Scientist: What is the target, and where is the site?

Colleague: It is a bacterial protein with a MazG-like NTP pyrophosphohydrolase domain. A nanobody is modelled against a patch of helices and adjoining loops. All structures and outcomes here are computed, with no measured affinities behind them.

Scientist: Numbering runs sequentially along each chain.

Target: MTELTRKIEVWAIDRNLHNADSKAQISKLTEEIGELASGVNKGNKDVIKDSIGDAYVVLTILAMQQKVDVRDCIDMAYQEIKGRTGRIVNGIYVKESDLK

Starting nanobody: EVQLVESGGGLVQPGGSLTLSCAASGFTVSENDMAWYRQAPGKKRELVAGIMTFLGDIYMDSVKGRFTISRDNAKNSVYLQMNSLRAEDTAVYYCAAYLERGGERLDYWGQGTLVTVSS

The two are predicted to dock like this:
Amino acid sequence: MTELTRKIEVWAIDRNLHNADSKAQISKLTEEIGELASGVNKGNKDVIKDSIGDAYVVLTILAMQQKVDVRDCIDMAYQEIKGRTGRIVNGIYVKESDLK
Amino acid sequence: EVQLVESGGGLVQPGGSLTLSCAASGFTVSENDMAWYRQAPGKKRELVAGIMTFLGDIYMDSVKGRFTISRDNAKNSVYLQMNSLRAEDTAVYYCAAYLERGGERLDYWGQGTLVTVSS
Repeated sequence: MTELTRKIEVWAIDRNLHNADSKAQISKLTEEIGELASGVNKGNKDVIKDSIGDAYVVLTILAMQQKVDVRDCIDMAYQEIKGRTGRIVNGIYVKESDLK
Repeated sequence: EVQLVESGGGLVQPGGSLTLSCAASGFTVSENDMAWYRQAPGKKRELVAGIMTFLGDIYMDSVKGRFTISRDNAKNSVYLQMNSLRAEDTAVYYCAAYLERGGERLDYWGQGTLVTVSS
């Protein structure tokens, strides 16, 4: 993961994408999420894998454009969820604060 | 007012070493992303190494372990130490700086310094 993320970052800097405006990158993320939704709805595993991968590339480049390390972003998200408690209700994880 | 001046290029034998320098004026090197690129004849310009304020030092795969990027904040300069040079390292090397001014993101480039690796 870290090695591939670094390769994406090198690729972006090589093309000056890291220094570009984020509006285009936001639009591209929306496109990839739409394609992912289509893949999920149609049960198309190839589209799902491609869209997840493409969304990760887009998020990595967007983080660079915002002058943040995507690894720090993931760490922050994990620190928020690691202590969260809850249980499975109807196949879905429901955090404790939502169980009333 | 932003200026980047590269130096240190020249003719060197395979296996040799060279140190490139990039002297910056009009901005502070330590506060901004800096990079070295190269362009060989008939080829596209490519990233060689970068010092990114949010990521640290990065390198293209073919130079990893042979080249080292560094900065000297007191001299407001960036360096590229090139060791174990090969013929394929022959190129014009450019220093680049990435600045933000008035909410605009801008890139600045030096004039380049030629490195020739030849017997």

The binder's Leu55, in CDR2, touches target Glu9, Met64 and Asp69. Where does Leu55 to Tyr stand against the start?

Colleague: Far behind in predicted binding, with no reliable placement on the target. The ring may be too bulky.

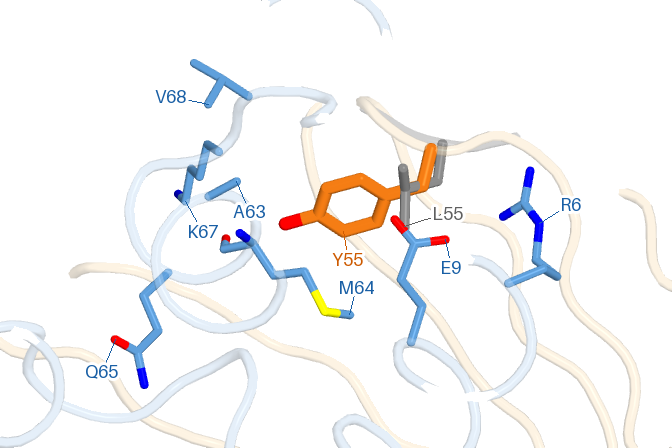
Leu55 to Tyr near target Glu9, Met64 and Lys67, with the old side chain gray, the new one orange and target residues blue. Each close-up shows one of several predicted models, with close polar atoms joined by dashes; the text follows the consensus of the predictions, so the two can differ.

Scientist: Predict the consequence of Leu55 to Asn with Asp107 to Glu. Asp107, in CDR3, grazes target Asn16 and Asn19.

Colleague: Probably much weaker engagement, and the modelled arrangement is uncertain. Asn may sacrifice hydrophobic contact, but either replacement could be responsible.

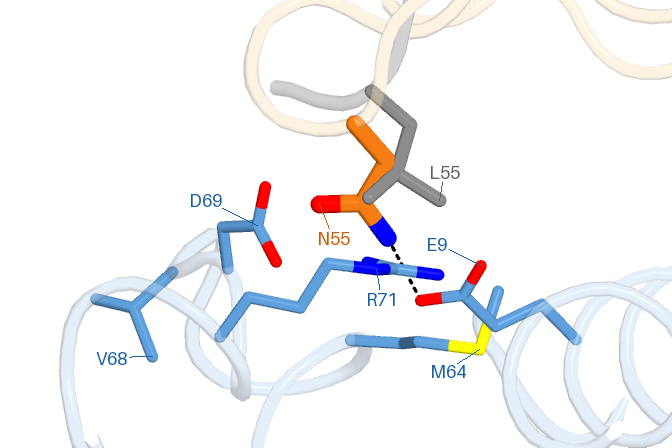
Leu55 to Asn near target Glu9, Met64 and Asp69.

Scientist: Phe54 in CDR2 rests against target Lys67, and Tyr98 in CDR3 against target His18 and Asn19. Would Phe54 to Trp with Tyr98 to Leu bind any differently?

Colleague: Yes, far more weakly, by prediction. There are no dependable contacts to explain why.

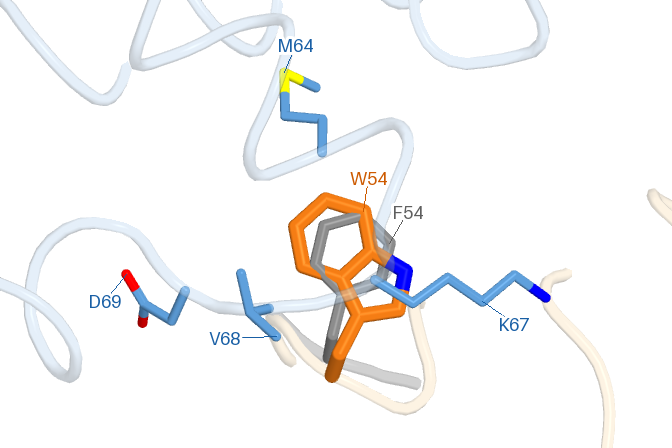
Phe54 to Trp near target Met64, Lys67 and Val68.

Scientist: Met52 in CDR2 touches target Ile13. How does Met52 to Val with Tyr98 to Thr affect the bound state?

Colleague: It is predicted to be greatly destabilised, with no clear pose. Both side chains shrink, perhaps leaving gaps.

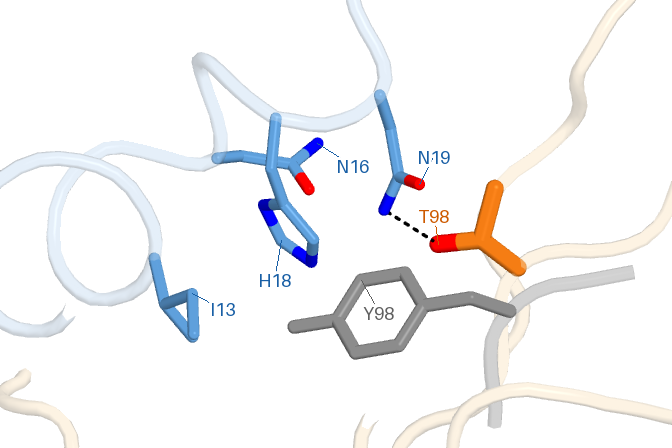
Tyr98 to Thr near target His18 and Asn19.

Scientist: Arg105 in CDR3 touches target Asn19 and hydrogen-bonds to the backbone of target Gln65. Where does Met52 to Trp with Arg105 to Gln stand?

Colleague: Far behind the start, with an uncertain computed position. Trp might crowd target Ile13, or the shorter Gln might miss that backbone.

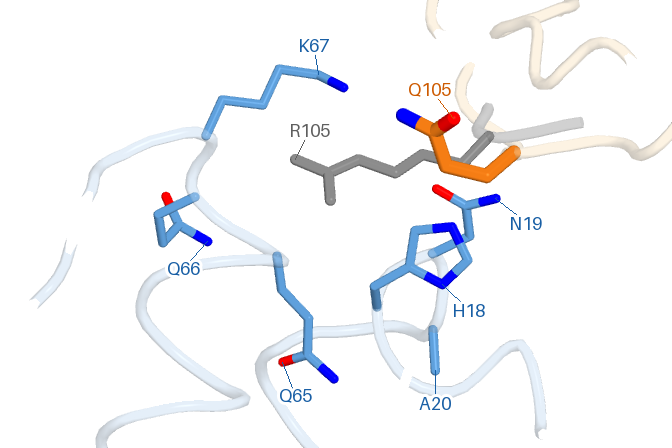
Arg105 to Gln near target Asn19 and Gln65.

Scientist: What follows from Leu55 to Glu with Tyr59 to Trp? Tyr59, in CDR2, only brushes target Val10.

Colleague: Much weaker engagement is expected. The geometry is unresolved, though target Glu9 and Asp69 could repel the new carboxylate.

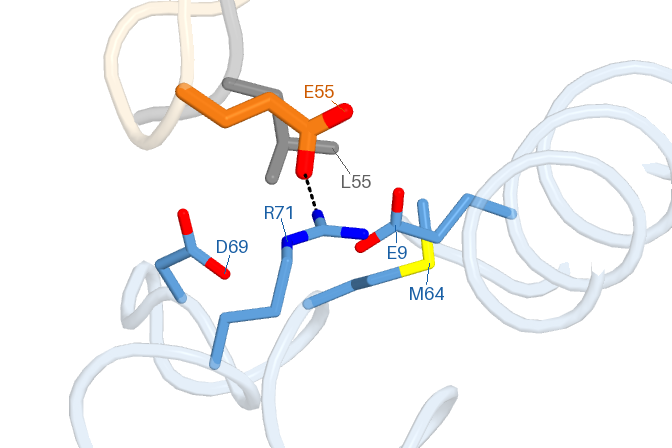
Leu55 to Glu near target Glu9, Met64 and Asp69.

Scientist: Would Met52 to Leu, beside target Ile13, with Tyr98 to Ile, beside target His18, change binding?

Colleague: Yes, predicted binding is far weaker, without a trustworthy pose. Hydrophobicity alone seems insufficient for at least one of these positions.

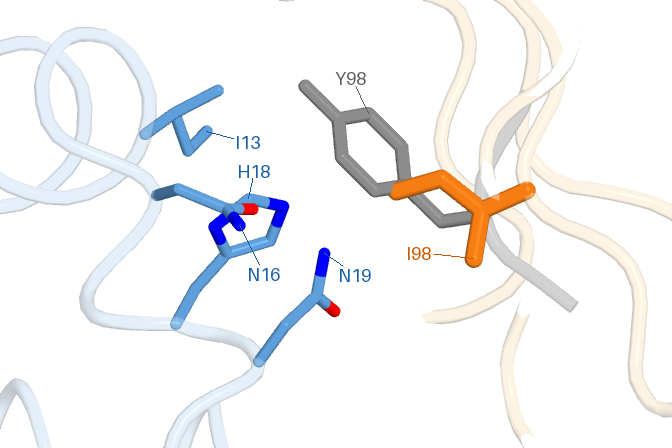
Tyr98 to Ile near target His18 and Asn19.

Scientist: Ile58 in CDR2 contacts target Val10 and Ile13, while Leu106 in CDR3 skims target Asn19. What is the impact of Phe54 to Asp, Ile58 to Val and Leu106 to Thr?

Colleague: The modelled bound state is greatly destabilised and poorly defined. Losing the ring beside target Lys67 may matter, but the three effects cannot be separated.

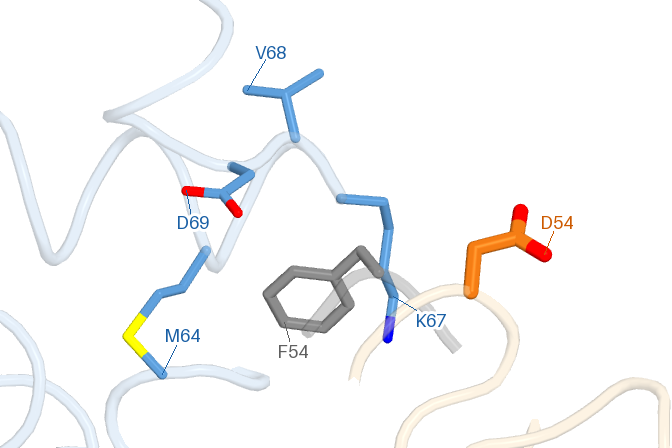
Phe54 to Asp, laid onto the earlier design's pose, near target Met64, Lys67 and Asp69.

Scientist: Where does Phe54 to Tyr alone stand, at that same contact with target Lys67?

Colleague: Ahead of the start in predicted binding, making it the best design so far. Tyr54 touches target Met64 and Val68 as well as Lys67. It probably preserves the ring's fit against lysine's hydrocarbon stem while covering more surface.

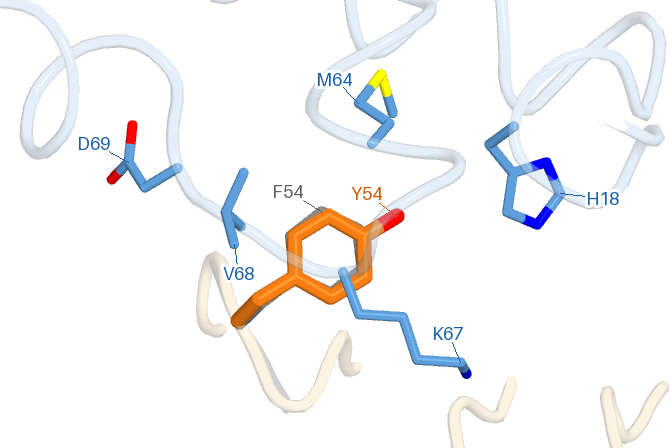
Phe54 to Tyr near target Met64, Lys67 and Val68.

Scientist: Keeping Tyr54, predict the consequence of Leu55 to Ile, where leucine meets target Glu9, Met64 and Asp69.

Colleague: Probably no change in engagement, so Leu55 stays. Ile loses the Met64 contact, while backbone hydrogen bonds link it to target Arg6 and binder Leu106 to target Asn19. Gains and losses may cancel.

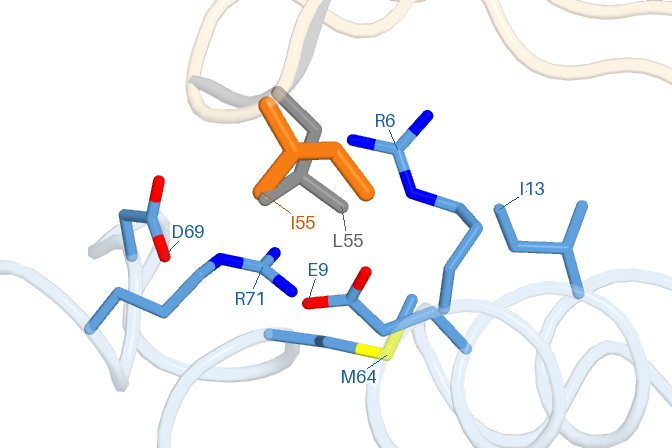
Leu55 to Ile near target Arg6, Glu9 and Asp69.

Scientist: Would Met52 to Asp, at the contact with target Ile13, bind differently?

Colleague: Yes, far more weakly in the prediction, which finds no convincing placement. Burying a charge against isoleucine is probably costly.

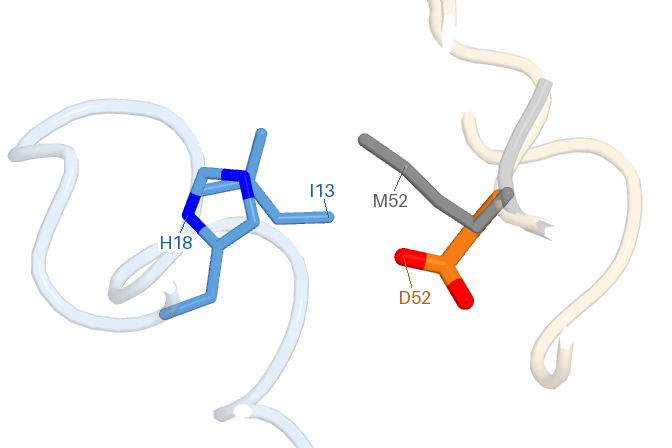
Met52 to Asp near target Ile13 and His18.

Scientist: How does Leu55 to Asp, beside target Glu9, Met64 and Asp69, affect the bound state?

Colleague: It is computed to be strongly destabilised, with its contacts uncertain. Asp likely gives up hydrophobic packing and repels both acidic neighbours.

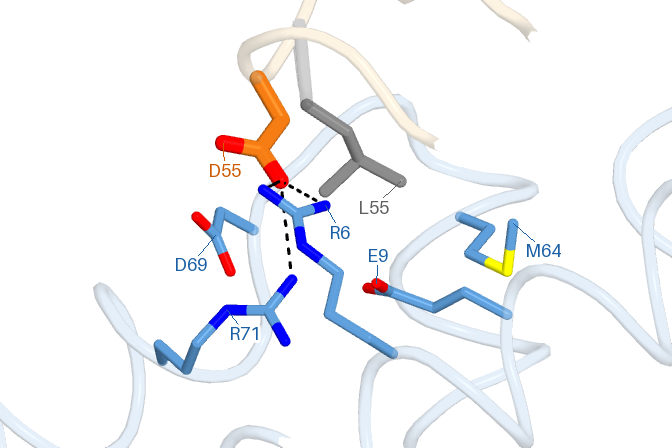
Leu55 to Asp near target Glu9, Met64 and Asp69.

Scientist: Binder Ile58 now touches target Arg6, Val10 and Ile13, and binder Asp107 hardly reaches target Asn16 and Asn19. Where does Ile58 to Val with Asp107 to Thr stand?

Colleague: Ahead of the best design so far, by prediction, and both are kept. Val58 touches only Arg6, while Thr107 hydrogen-bonds to Asn16. That bond may outweigh the lost packing, though neither replacement is tested alone.

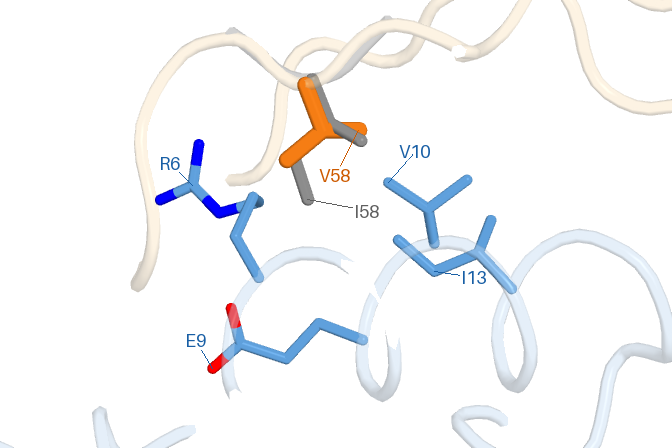
Ile58 to Val near target Arg6, Val10 and Ile13.

Scientist: Binder Arg105 still meets target Asn19 and the Gln65 backbone, close to the positive charge of target Lys67. What follows from Arg105 to Gln with Val58 to Ile, beside target Arg6?

Colleague: Weaker engagement is predicted, so neither is kept. Ile58 regains target Ile13, but Gln105 loses the backbone hydrogen bond, which may matter more than relieving charge repulsion.

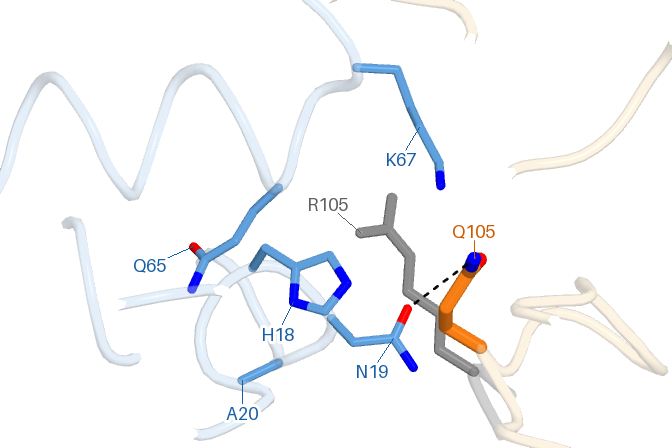
Arg105 to Gln near target Asn19, Gln65 and Lys67.

Scientist: Would Tyr98 to Phe, Arg105 to Lys and Leu106 to Tyr, all bordering target Asn19, alter binding?

Colleague: Yes, predicted binding is stronger, and all three carry forward. Phe98 retains target His18 and Asn19. Lys105 keeps its Asn19 contact and hydrogen-bonds to the target backbone at Ala20 as well as Gln65, and Tyr106 makes a backbone hydrogen bond to Asn19. The added bonds plausibly help, but no single replacement can take the credit.

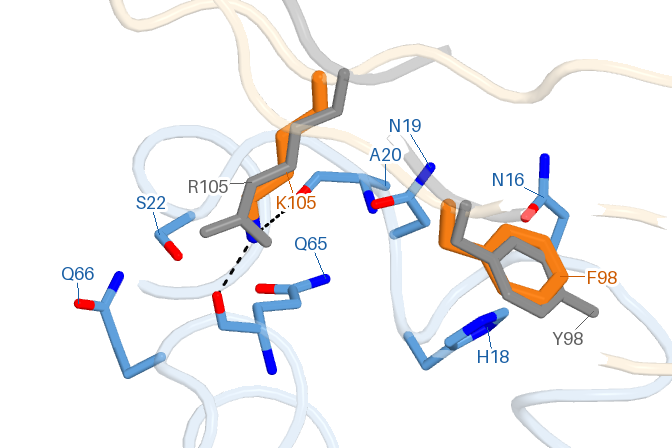
Arg105 to Lys and Tyr98 to Phe near target His18, Asn19, Ala20 and Gln65.

Scientist: Met34 in CDR1 makes no consistent target contact. What does Met34 to Val do to the bound state?

Colleague: It is essentially unaltered in the model, so Met34 stays. Valine makes no lasting contact either, which probably explains it.

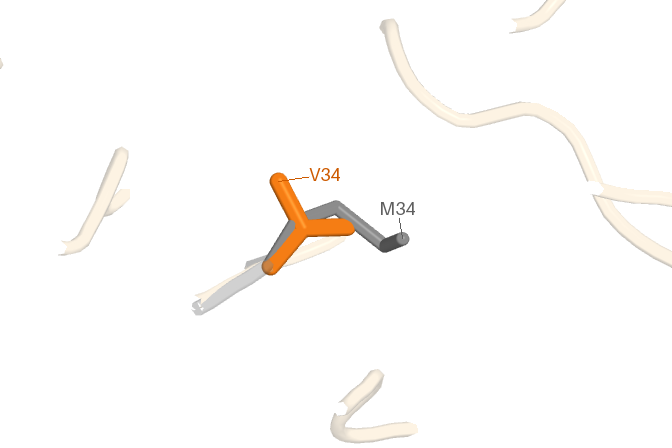
Met34 to Val, with no target residue close enough to draw.

Scientist: Which design is best overall?

Colleague: The one carrying Tyr54, Val58, Phe98, Lys105, Tyr106 and Thr107. It is predicted to bind far better than the start, with moderate confidence in its interface.

Its sequence: EVQLVESGGGLVQPGGSLTLSCAASGFTVSENDMAWYRQAPGKKRELVAGIMTYLGDVYMDSVKGRFTISRDNAKNSVYLQMNSLRAEDTAVYYCAAFLERGGEKYTYWGQGTLVTVSS

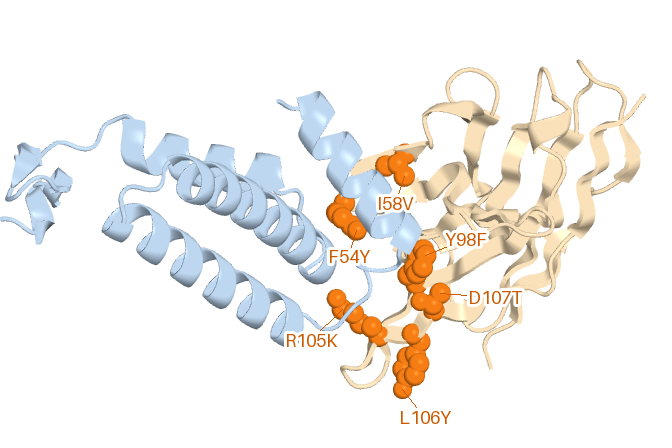
The final complex, with the target pale blue, the binder pale orange and side chains that differ from the start as orange spheres.

Scientist: What does this target want from a binder?

Colleague: The predictions favor hydrophobic contact with the target helix bearing Val10, Ile13 and Asp14. The binder supplies it through Met52 and framework residues Tyr37 and Leu47, though those two are never varied. In CDR2 they favor Tyr54 against target Met64, Lys67 and Val68, and Leu or Ile at 55, with Asp57 and Val58 meeting target Arg6.

In CDR3 they favor an aromatic ring at 98 against target His18 and Asn19, and hydrogen bonds from Lys105, Tyr106 and Thr107 to the target's Asn16 to Ala20 loop and Gln65 backbone.

They argue against Asp at binder position 52 or 55, and Tyr at 55. Other replacements of Met52, Asn or Glu at 55, Trp or Asp at 54, a nonaromatic 98 and Gln105 also look unfavorable, but that evidence comes only from combined replacements.